# Nanobody designs against a bacterial DUF4160 protein

The target was a bacterial DUF4160 domain-containing protein.

Target sequence: MPEIFRYHGYRFFFFSREAEEPIHVHVESAEKYAKFWLDPILLTESHGFLSKQLKEIRELIEKHEQEIRNKWNEHVTTHRQSQN

Starting nanobody, numbered sequentially rather than by an antibody scheme: QWQLVESGGGLVQAGGSLRLSCTASGFPVSDYVSGWYRQTAGNEREWVAFIDLLDEAAYADSVKGRFTISRDNAKNTVYLQMNSLKPEDTAVYYCATIEYVRYSDYYYWGQGTPVTVSS

A model of the two together, with the target as the first chain:
Amino acid sequence: MPEIFRYHGYRFFFFSREAEEPIHVHVESAEKYAKFWLDPILLTESHGFLSKQLKEIRELIEKHEQEIRNKWNEHVTTHRQSQN
Amino acid sequence: QWQLVESGGGLVQAGGSLRLSCTASGFPVSDYVSGWYRQTAGNEREWVAFIDLLDEAAYADSVKGRFTISRDNAKNTVYLQMNSLKPEDTAVYYCATIEYVRYSDYYYWGQGTPVTVSS
Repeated sequence: MPEIFRYHGYRFFFFSREAEEPIHVHVESAEKYAKFWLDPILLTESHGFLSKQLKEIRELIEKHEQEIRNKWNEHVTTHRQSQN
Repeated sequence: QWQLVESGGGLVQAGGSLRLSCTASGFPVSDYVSGWYRQTAGNEREWVAFIDLLDEAAYADSVKGRFTISRDNAKNTVYLQMNSLKPEDTAVYYCATIEYVRYSDYYYWGQGTPVTVSS
């Protein structure tokens, strides 16, 4: 799973096979996980994180938005996954 | 099972307002992203507004400042307040709730409520 960046205990990444979904990022910390879209930036799934942590994670995604987009575009351009 | 029922569509003059409602049954609407899409004849559905698990809202550029999405968890209902309506807002409006799983998402759709904005 391609890693985008880390911040303290948070790991930000995307799955390599996510055709037809909006651009998004997954975040993990121990057993906790969440998923955010980027277009627009919205929390779509969460397990284990407190609301304060989710707000911090959203801010980190906003700060790193261009890096996330660049890595997503590299992945999409390289693979050209078919619709399933 | 999971159902979404829209209401509140109709005919309105340009500059007017409508409030759409989407009542969910079978699941708590607060656990998912919910929102509105719209569709004109011969075109694909386009997203209009979404509200997320933290009550953060996002809007398509064409409706920013005119439309407001909100959620009432006690009524299990999502609303779209549409103000300053234009003829270009004429479409069938669909409520959607999105169940995200680790590798994909699944959309639950209402039946649609038509909105016509006359000039």

All structures and changes in binding were computed predictions, not measurements.

## Phe50→Ala and Ile98→Tyr

The starting nanobody served as the reference. Its Phe50 (CDR2) lay against target Trp37 and Leu42, and its Ile98 (CDR3) against the same tryptophan. Replacing both was predicted to be harmless, but the reference stayed.

Ala50 only grazed target Leu42, while Tyr98 met target Trp37 and Thr44 and hydrogen-bonded to Lys35. The added ring may have offset the lost one.

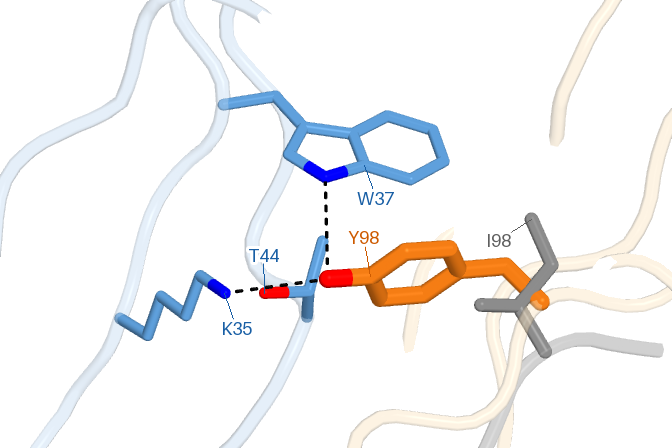
Ile98→Tyr beside target Lys35, Trp37 and Thr44, with the old side chain gray, the new one orange and target residues blue. Only one of the repeated predictions is pictured each time, with dashes for its possible hydrogen bonds; a bond that most other predictions lack is treated as absent in the text.

## Tyr100→Leu and Asp105→Pro

In CDR3, Tyr100 touched target Lys35, Trp37 and Thr44, hydrogen-bonding to the tryptophan, while Asp105 sat against the like-charged target Glu21. Predicted binding was about the same, and neither replacement was kept.

Leu100 lost target Trp37, but Pro105 reached it. Relief of charge repulsion possibly balanced the missing hydrogen bond.

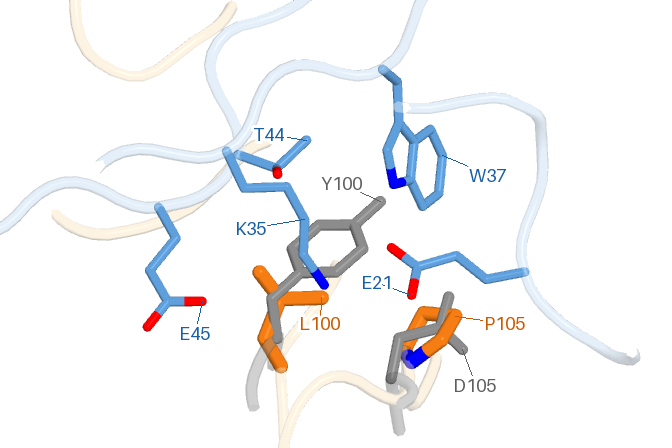
Tyr100→Leu and Asp105→Pro with target Glu21, Lys35, Trp37, Thr44 and Glu45.

## Asp52→Tyr and Tyr103→Asn

Asp52 (CDR2) rested on target Leu42 and Leu43 and hydrogen-bonded to the latter's backbone. Tyr103 (CDR3) touched target Phe15. This design was predicted to bind worse and was dropped.

It could not be placed reliably on the target, so its contacts were unknown. A bulky tyrosine probably could not reproduce the short aspartate's bond.

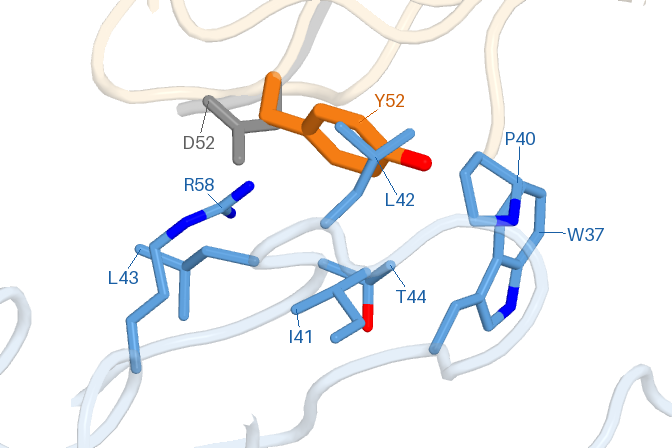
Asp52→Tyr overlaid on the reference pose, near target Leu42, Leu43 and Arg58.

## Asp52→Met and Arg102→Phe

Here the backbone-binding Asp52 was replaced along with Arg102 (CDR3), which touched target Phe15 and formed a salt bridge with target Glu28. Predicted binding was weaker, and the reference stood.

No dependable complex emerged. Both replacements removed charged groups that had partners on the target, so either could have been responsible.

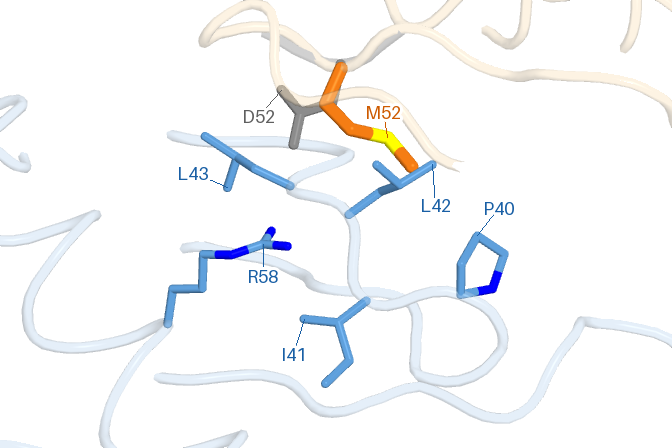
Asp52→Met overlaid on the reference pose, near target Leu42, Leu43 and Arg58.

## Leu54→Phe and Val101→Arg

The binder's Leu54 (CDR2) nestled against target Leu43 and the target's own Leu54, in a helix. Val101 (CDR3) brushed target Lys35. The pair was predicted to be harmful and was discarded.

The binding geometry was uncertain. Phenylalanine may have crowded the leucines, or arginine may have repelled the lysine.

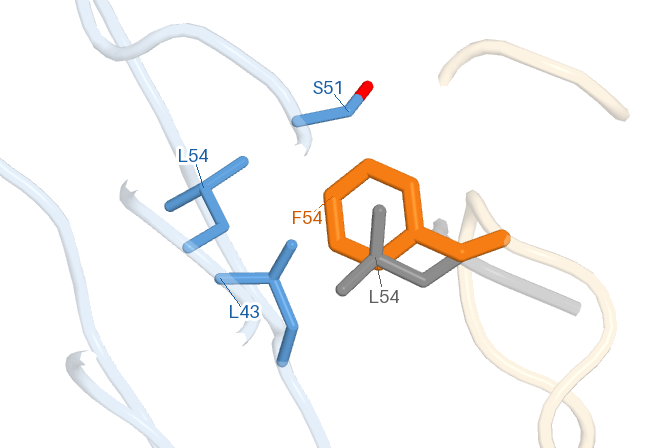
Binder Leu54→Phe overlaid on the reference pose, near target Leu43, Ser51 and Leu54.

## Asp52→Ile and Glu56→Met

Both of these CDR2 acids touched the target, Asp52 at Leu42 and Leu43, and Glu56 at Arg58. The design was predicted to bind worse and was set aside.

Its contacts could not be established. Hydrophobic side chains plausibly suited neither the target's exposed backbone nor its positive arginine.

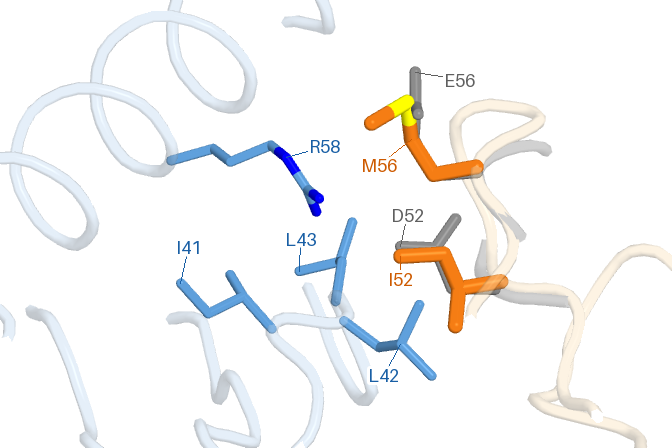
Asp52→Ile and Glu56→Met overlaid on the reference pose, near target Ile41, Leu42, Leu43 and Arg58.

## Asp52→Val and Asp105→Lys

Asp52 held the backbone of target Leu43, and Asp105 lay beside target Glu21. With both replaced, predicted binding was weaker, leaving the reference unchanged.

There was no trustworthy pose. Lysine could in principle attract the glutamate, but losing Asp52's hydrogen bond may have outweighed any benefit.

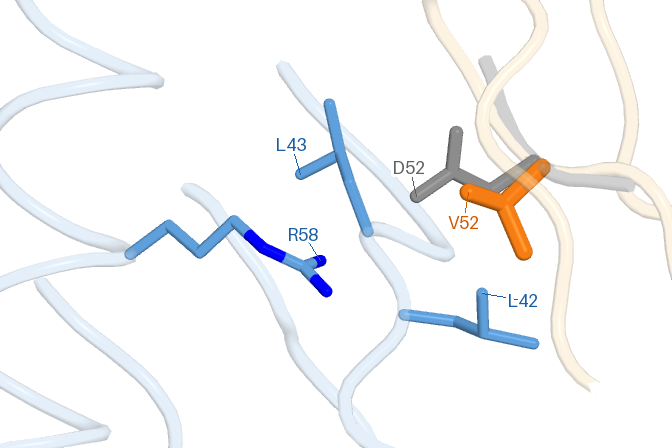
Asp52→Val overlaid on the reference pose, near target Leu42, Leu43 and Arg58.

## Ser104→Tyr and Tyr107→Ser

In CDR3, Ser104 had no consistent partner and Tyr107 only skimmed target Trp37. The replacements were predicted to be harmless but were not adopted.

Tyr104 reached target Arg17 and Glu21, and Ser107 made no lasting contact. Binder Asp105 gained a hydrogen bond to target Trp37 while binder Phe50 lost its packing there, so gains and losses perhaps cancelled.

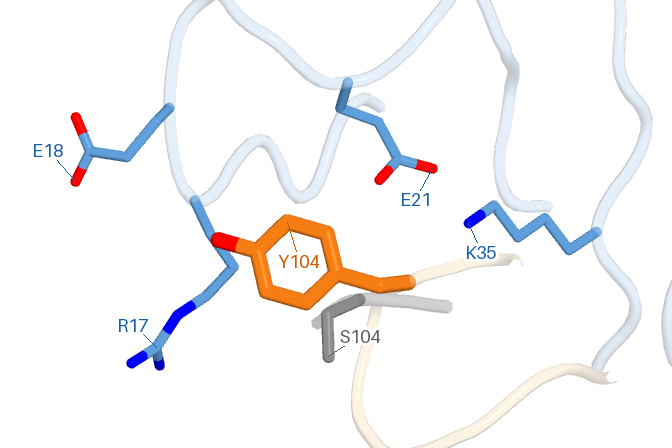
Ser104→Tyr with target Arg17, Glu18, Glu21 and Lys35.

## Leu53→Ile and Tyr100→Ser

Leu53 (CDR2) lay along target Leu43, Thr44 and Glu45, and Tyr100 covered target Lys35, Trp37 and Thr44. This design was predicted to bind far better and became the reference.

Ile53 retained target Leu43 and Glu45, and Ser100 hydrogen-bonded to target Lys35 and Thr44. New hydrogen bonds also joined the binder's Val101 backbone to target Lys35, and Asp105 to target Trp37. A small polar residue may have let CDR3 settle against the target's strands, although Ile53 could have contributed too.

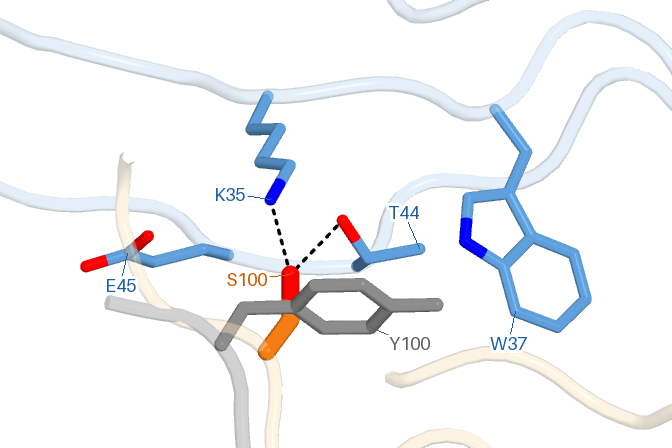
Tyr100→Ser with target Lys35, Trp37, Thr44 and Glu45.

## Phe50→Asn and Ser100→Asp

Phe50 now touched target Trp37, Pro40 and Leu42, while Ser100 bonded to target Lys35 and Thr44. Predicted binding was far weaker, and both replacements were rejected.

The modelled placement was unreliable. Polar asparagine probably suited the hydrophobic patch poorly, though its effect could not be separated from the aspartate's.

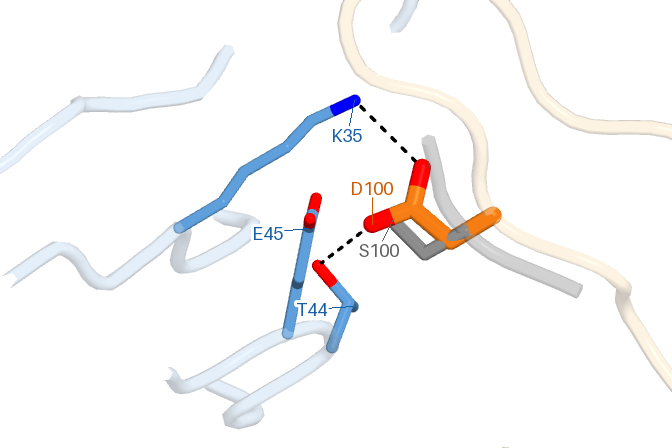
Ser100→Asp with target Lys35, Thr44 and Glu45.

## Phe50→Pro and Asp52→Leu

Phe50 covered that same patch, and in this reference Asp52 supplemented its backbone bond with a salt bridge to target Arg58. The pair was predicted to be very harmful and was not kept.

No convincing pose was found. Losing both the ring and the carboxylate was a likely cause, and proline may also have distorted the binder's backbone.

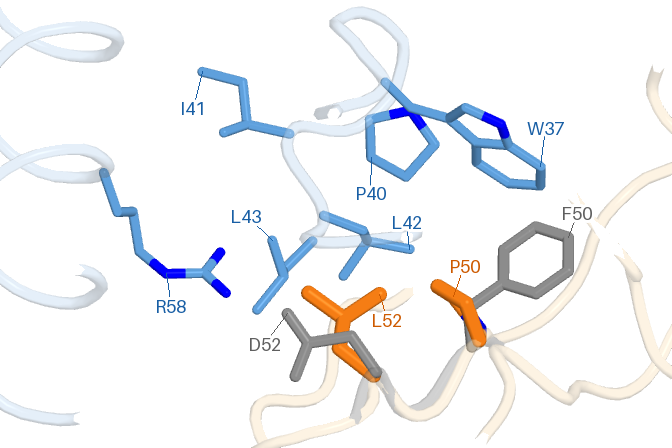
Phe50→Pro and Asp52→Leu overlaid on the reference pose, near target Trp37, Pro40, Leu42, Leu43 and Arg58.

## Val33→Ile and Asp52→Tyr

Val33 (CDR1) touched target Thr44, and Asp52 engaged target Leu42, Leu43 and Arg58. The design was predicted to bind far worse, so the reference remained.

Its position on the target was unresolved. Valine to isoleucine is a modest change, which made the loss of Asp52 the likelier cause.

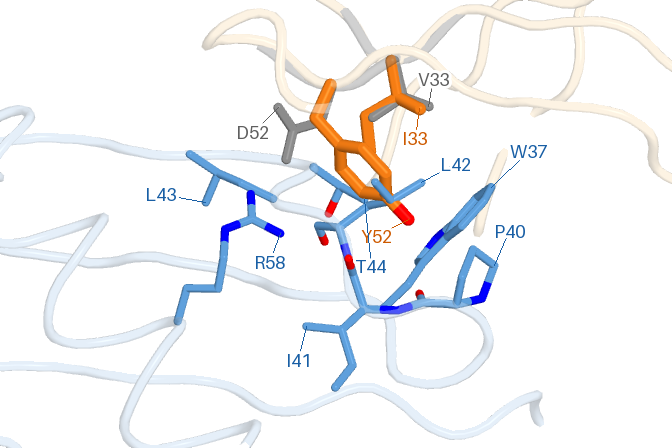
Val33→Ile and Asp52→Tyr overlaid on the reference pose, near target Trp37, Leu42, Leu43, Thr44 and Arg58.

## Tyr103→Gly and Ser104→Arg

Tyr103 leaned on target Phe15, while Ser104 scarcely reached target Lys35. Predicted binding was stronger, and this design became the reference.

Both new residues made only glancing contacts. Elsewhere, binder Val33 reached target Trp37, Ser100 switched its hydrogen bond from target Thr44 to Glu45, and Asp105 gained a backbone hydrogen bond with target Glu21. Binder Val101 lost its bond to target Lys35. Glycine's flexibility may have allowed the loop to rearrange, while arginine may have suited the nearby glutamate.

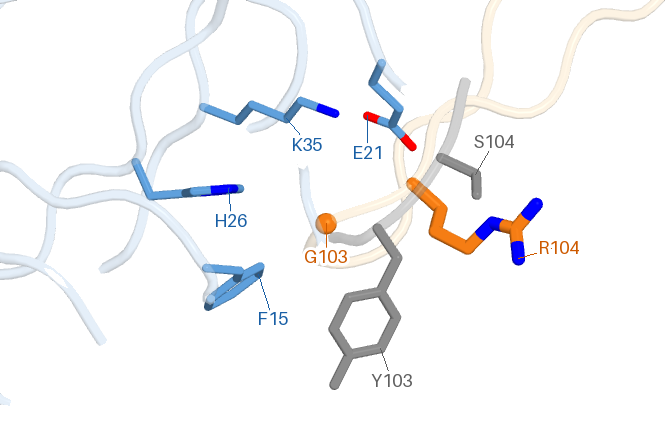
Tyr103→Gly and Ser104→Arg with target Phe15, Glu21, His26 and Lys35.

## Leu54→Lys and Ser100→Asp

Binder Leu54 touched target Leu43 and Leu54, and Ser100 sat on target Thr44 and Glu45, bonding to the latter. These replacements were predicted to be harmful and were dropped.

Lys54 kept the leucine contacts and hydrogen-bonded to target Ser51. Asp100 formed a salt bridge with target Lys35 but lay near the negative Glu45, which lost its backbone hydrogen bond with binder Arg102. Repulsion there, or a charge among the leucines, may have outweighed the new bonds.

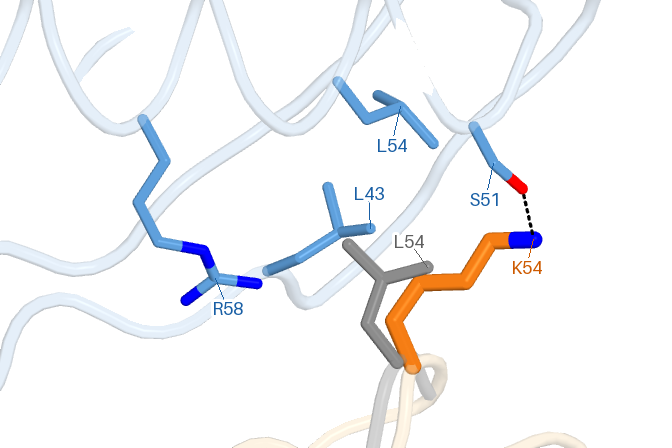
Binder Leu54→Lys with target Leu43, Ser51, Leu54 and Arg58.

## Ile98→Trp and Val101→His

Ile98 rested on target Trp37, and Val101 grazed target Glu45. Predicted binding was far weaker, and the reference was retained.

The new residues had the same partners, binder Ile53 regained target Glu45, and Asp105 lost its backbone bond with target Glu21. These small shifts did not explain so large a decline.

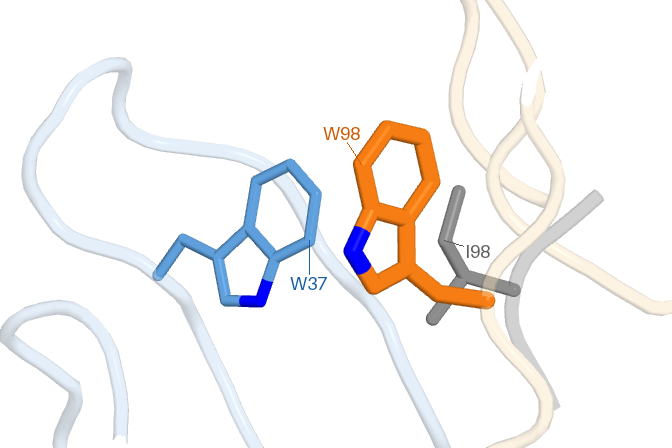
Ile98→Trp with target Trp37.

## Asp52→Ile and Arg102→Asn

Asp52 still bonded to target Leu43 and Arg58. Arg102 touched target Tyr33 and shared a backbone hydrogen bond with target Glu45. The design was predicted to bind far worse and was discarded.

No credible arrangement was obtained. Isoleucine could make neither of the aspartate's polar interactions, a plausible reason for the loss.

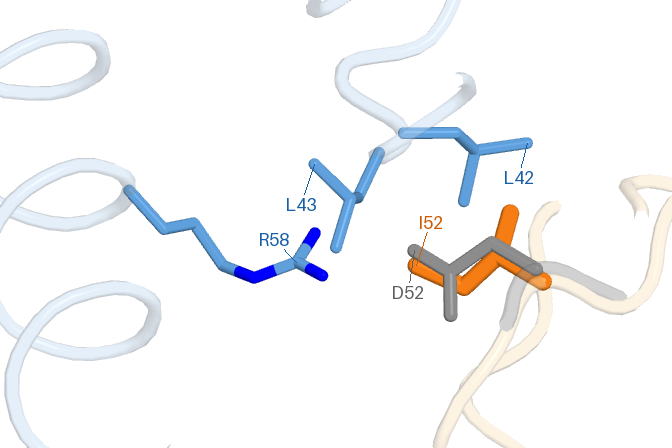
Asp52→Ile overlaid on the reference pose, near target Leu42, Leu43 and Arg58.

## Asp52→Trp and Gly103→Tyr

Asp52 linked target Leu43 and Arg58, while Gly103 lightly touched target Phe15, Glu21, His26, Tyr33 and Lys35. Replacing both was predicted to be very harmful, and the reference held.

The new contacts were undetermined. Tryptophan probably fitted the aspartate's site badly, and restoring tyrosine may have undone the CDR3 rearrangement.

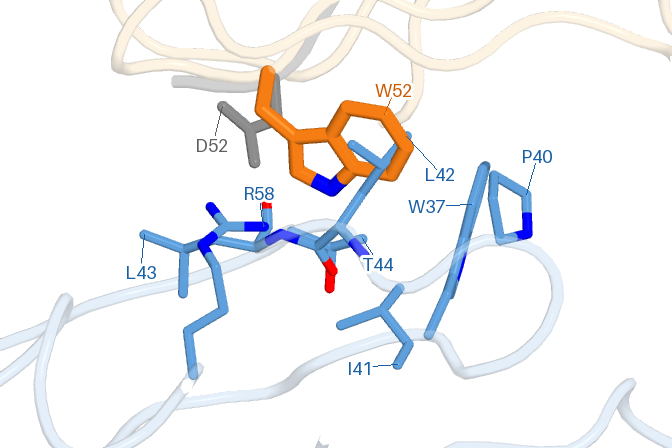
Asp52→Trp overlaid on the reference pose, near target Trp37, Leu42, Leu43 and Arg58.

## Val33→Leu and Ala57→Leu

Val33 touched target Trp37 and Thr44, whereas Ala57 (CDR2) had no regular contact. This design was predicted to bind better and became the reference.

Leu33 lay against target Trp37 and Leu42. Binder Tyr107 also settled on that tryptophan, while Phe50 left target Pro40. Fuller coverage of the hydrophobic patch was a likely reason, though Leu57, still without a steady partner, could have acted indirectly.

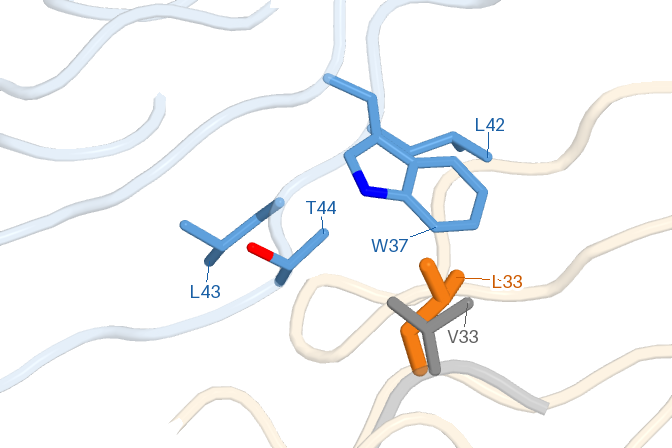
Val33→Leu with target Trp37, Leu42, Leu43 and Thr44.

## The resulting design

The best design overall carried Val33→Leu, Leu53→Ile, Ala57→Leu, Tyr100→Ser, Tyr103→Gly and Ser104→Arg. It was predicted to bind far better than the start, and its interface was modelled with moderate confidence.

Final sequence: QWQLVESGGGLVQAGGSLRLSCTASGFPVSDYLSGWYRQTAGNEREWVAFIDILDELAYADSVKGRFTISRDNAKNTVYLQMNSLKPEDTAVYYCATIESVRGRDYYYWGQGTPVTVSS

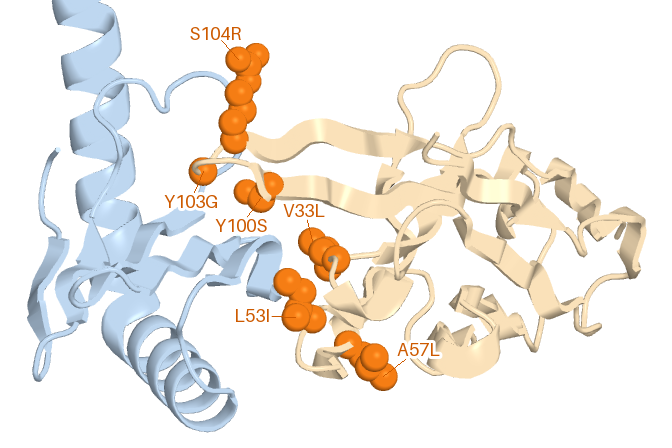
The final complex, with the target pale blue, the binder pale orange and side chains that differ from the start as orange spheres.

## What this target wanted from a binder

The predictions favored hydrophobic cover over target Trp37, Pro40 and Leu42, supplied by binder Leu33, Trp47, Phe50, Ala58, Ile98 and Tyr107. Alongside it they favored aliphatic residues at binder positions 53 and 54, against target Leu43, and a short acid, Asp52, bonded to that leucine's backbone. Every design that made position 52 hydrophobic or aromatic was predicted to bind worse.

In CDR3, they favored a small, neutral hydrogen-bonding residue at 100, and glycine at 103 with arginine at 104. That loop bonded to target Glu21, Lys35, Trp37 and Glu45 through Ser100, Asp105 and backbone hydrogen bonds.

Replacements always came in pairs, so individual preferences remained inferences. With that caution, the predictions argued against losing Asp52, and against asparagine or proline at binder position 50, phenylalanine or lysine at 54, aspartate at 100, and tryptophan at 98 combined with histidine at 101.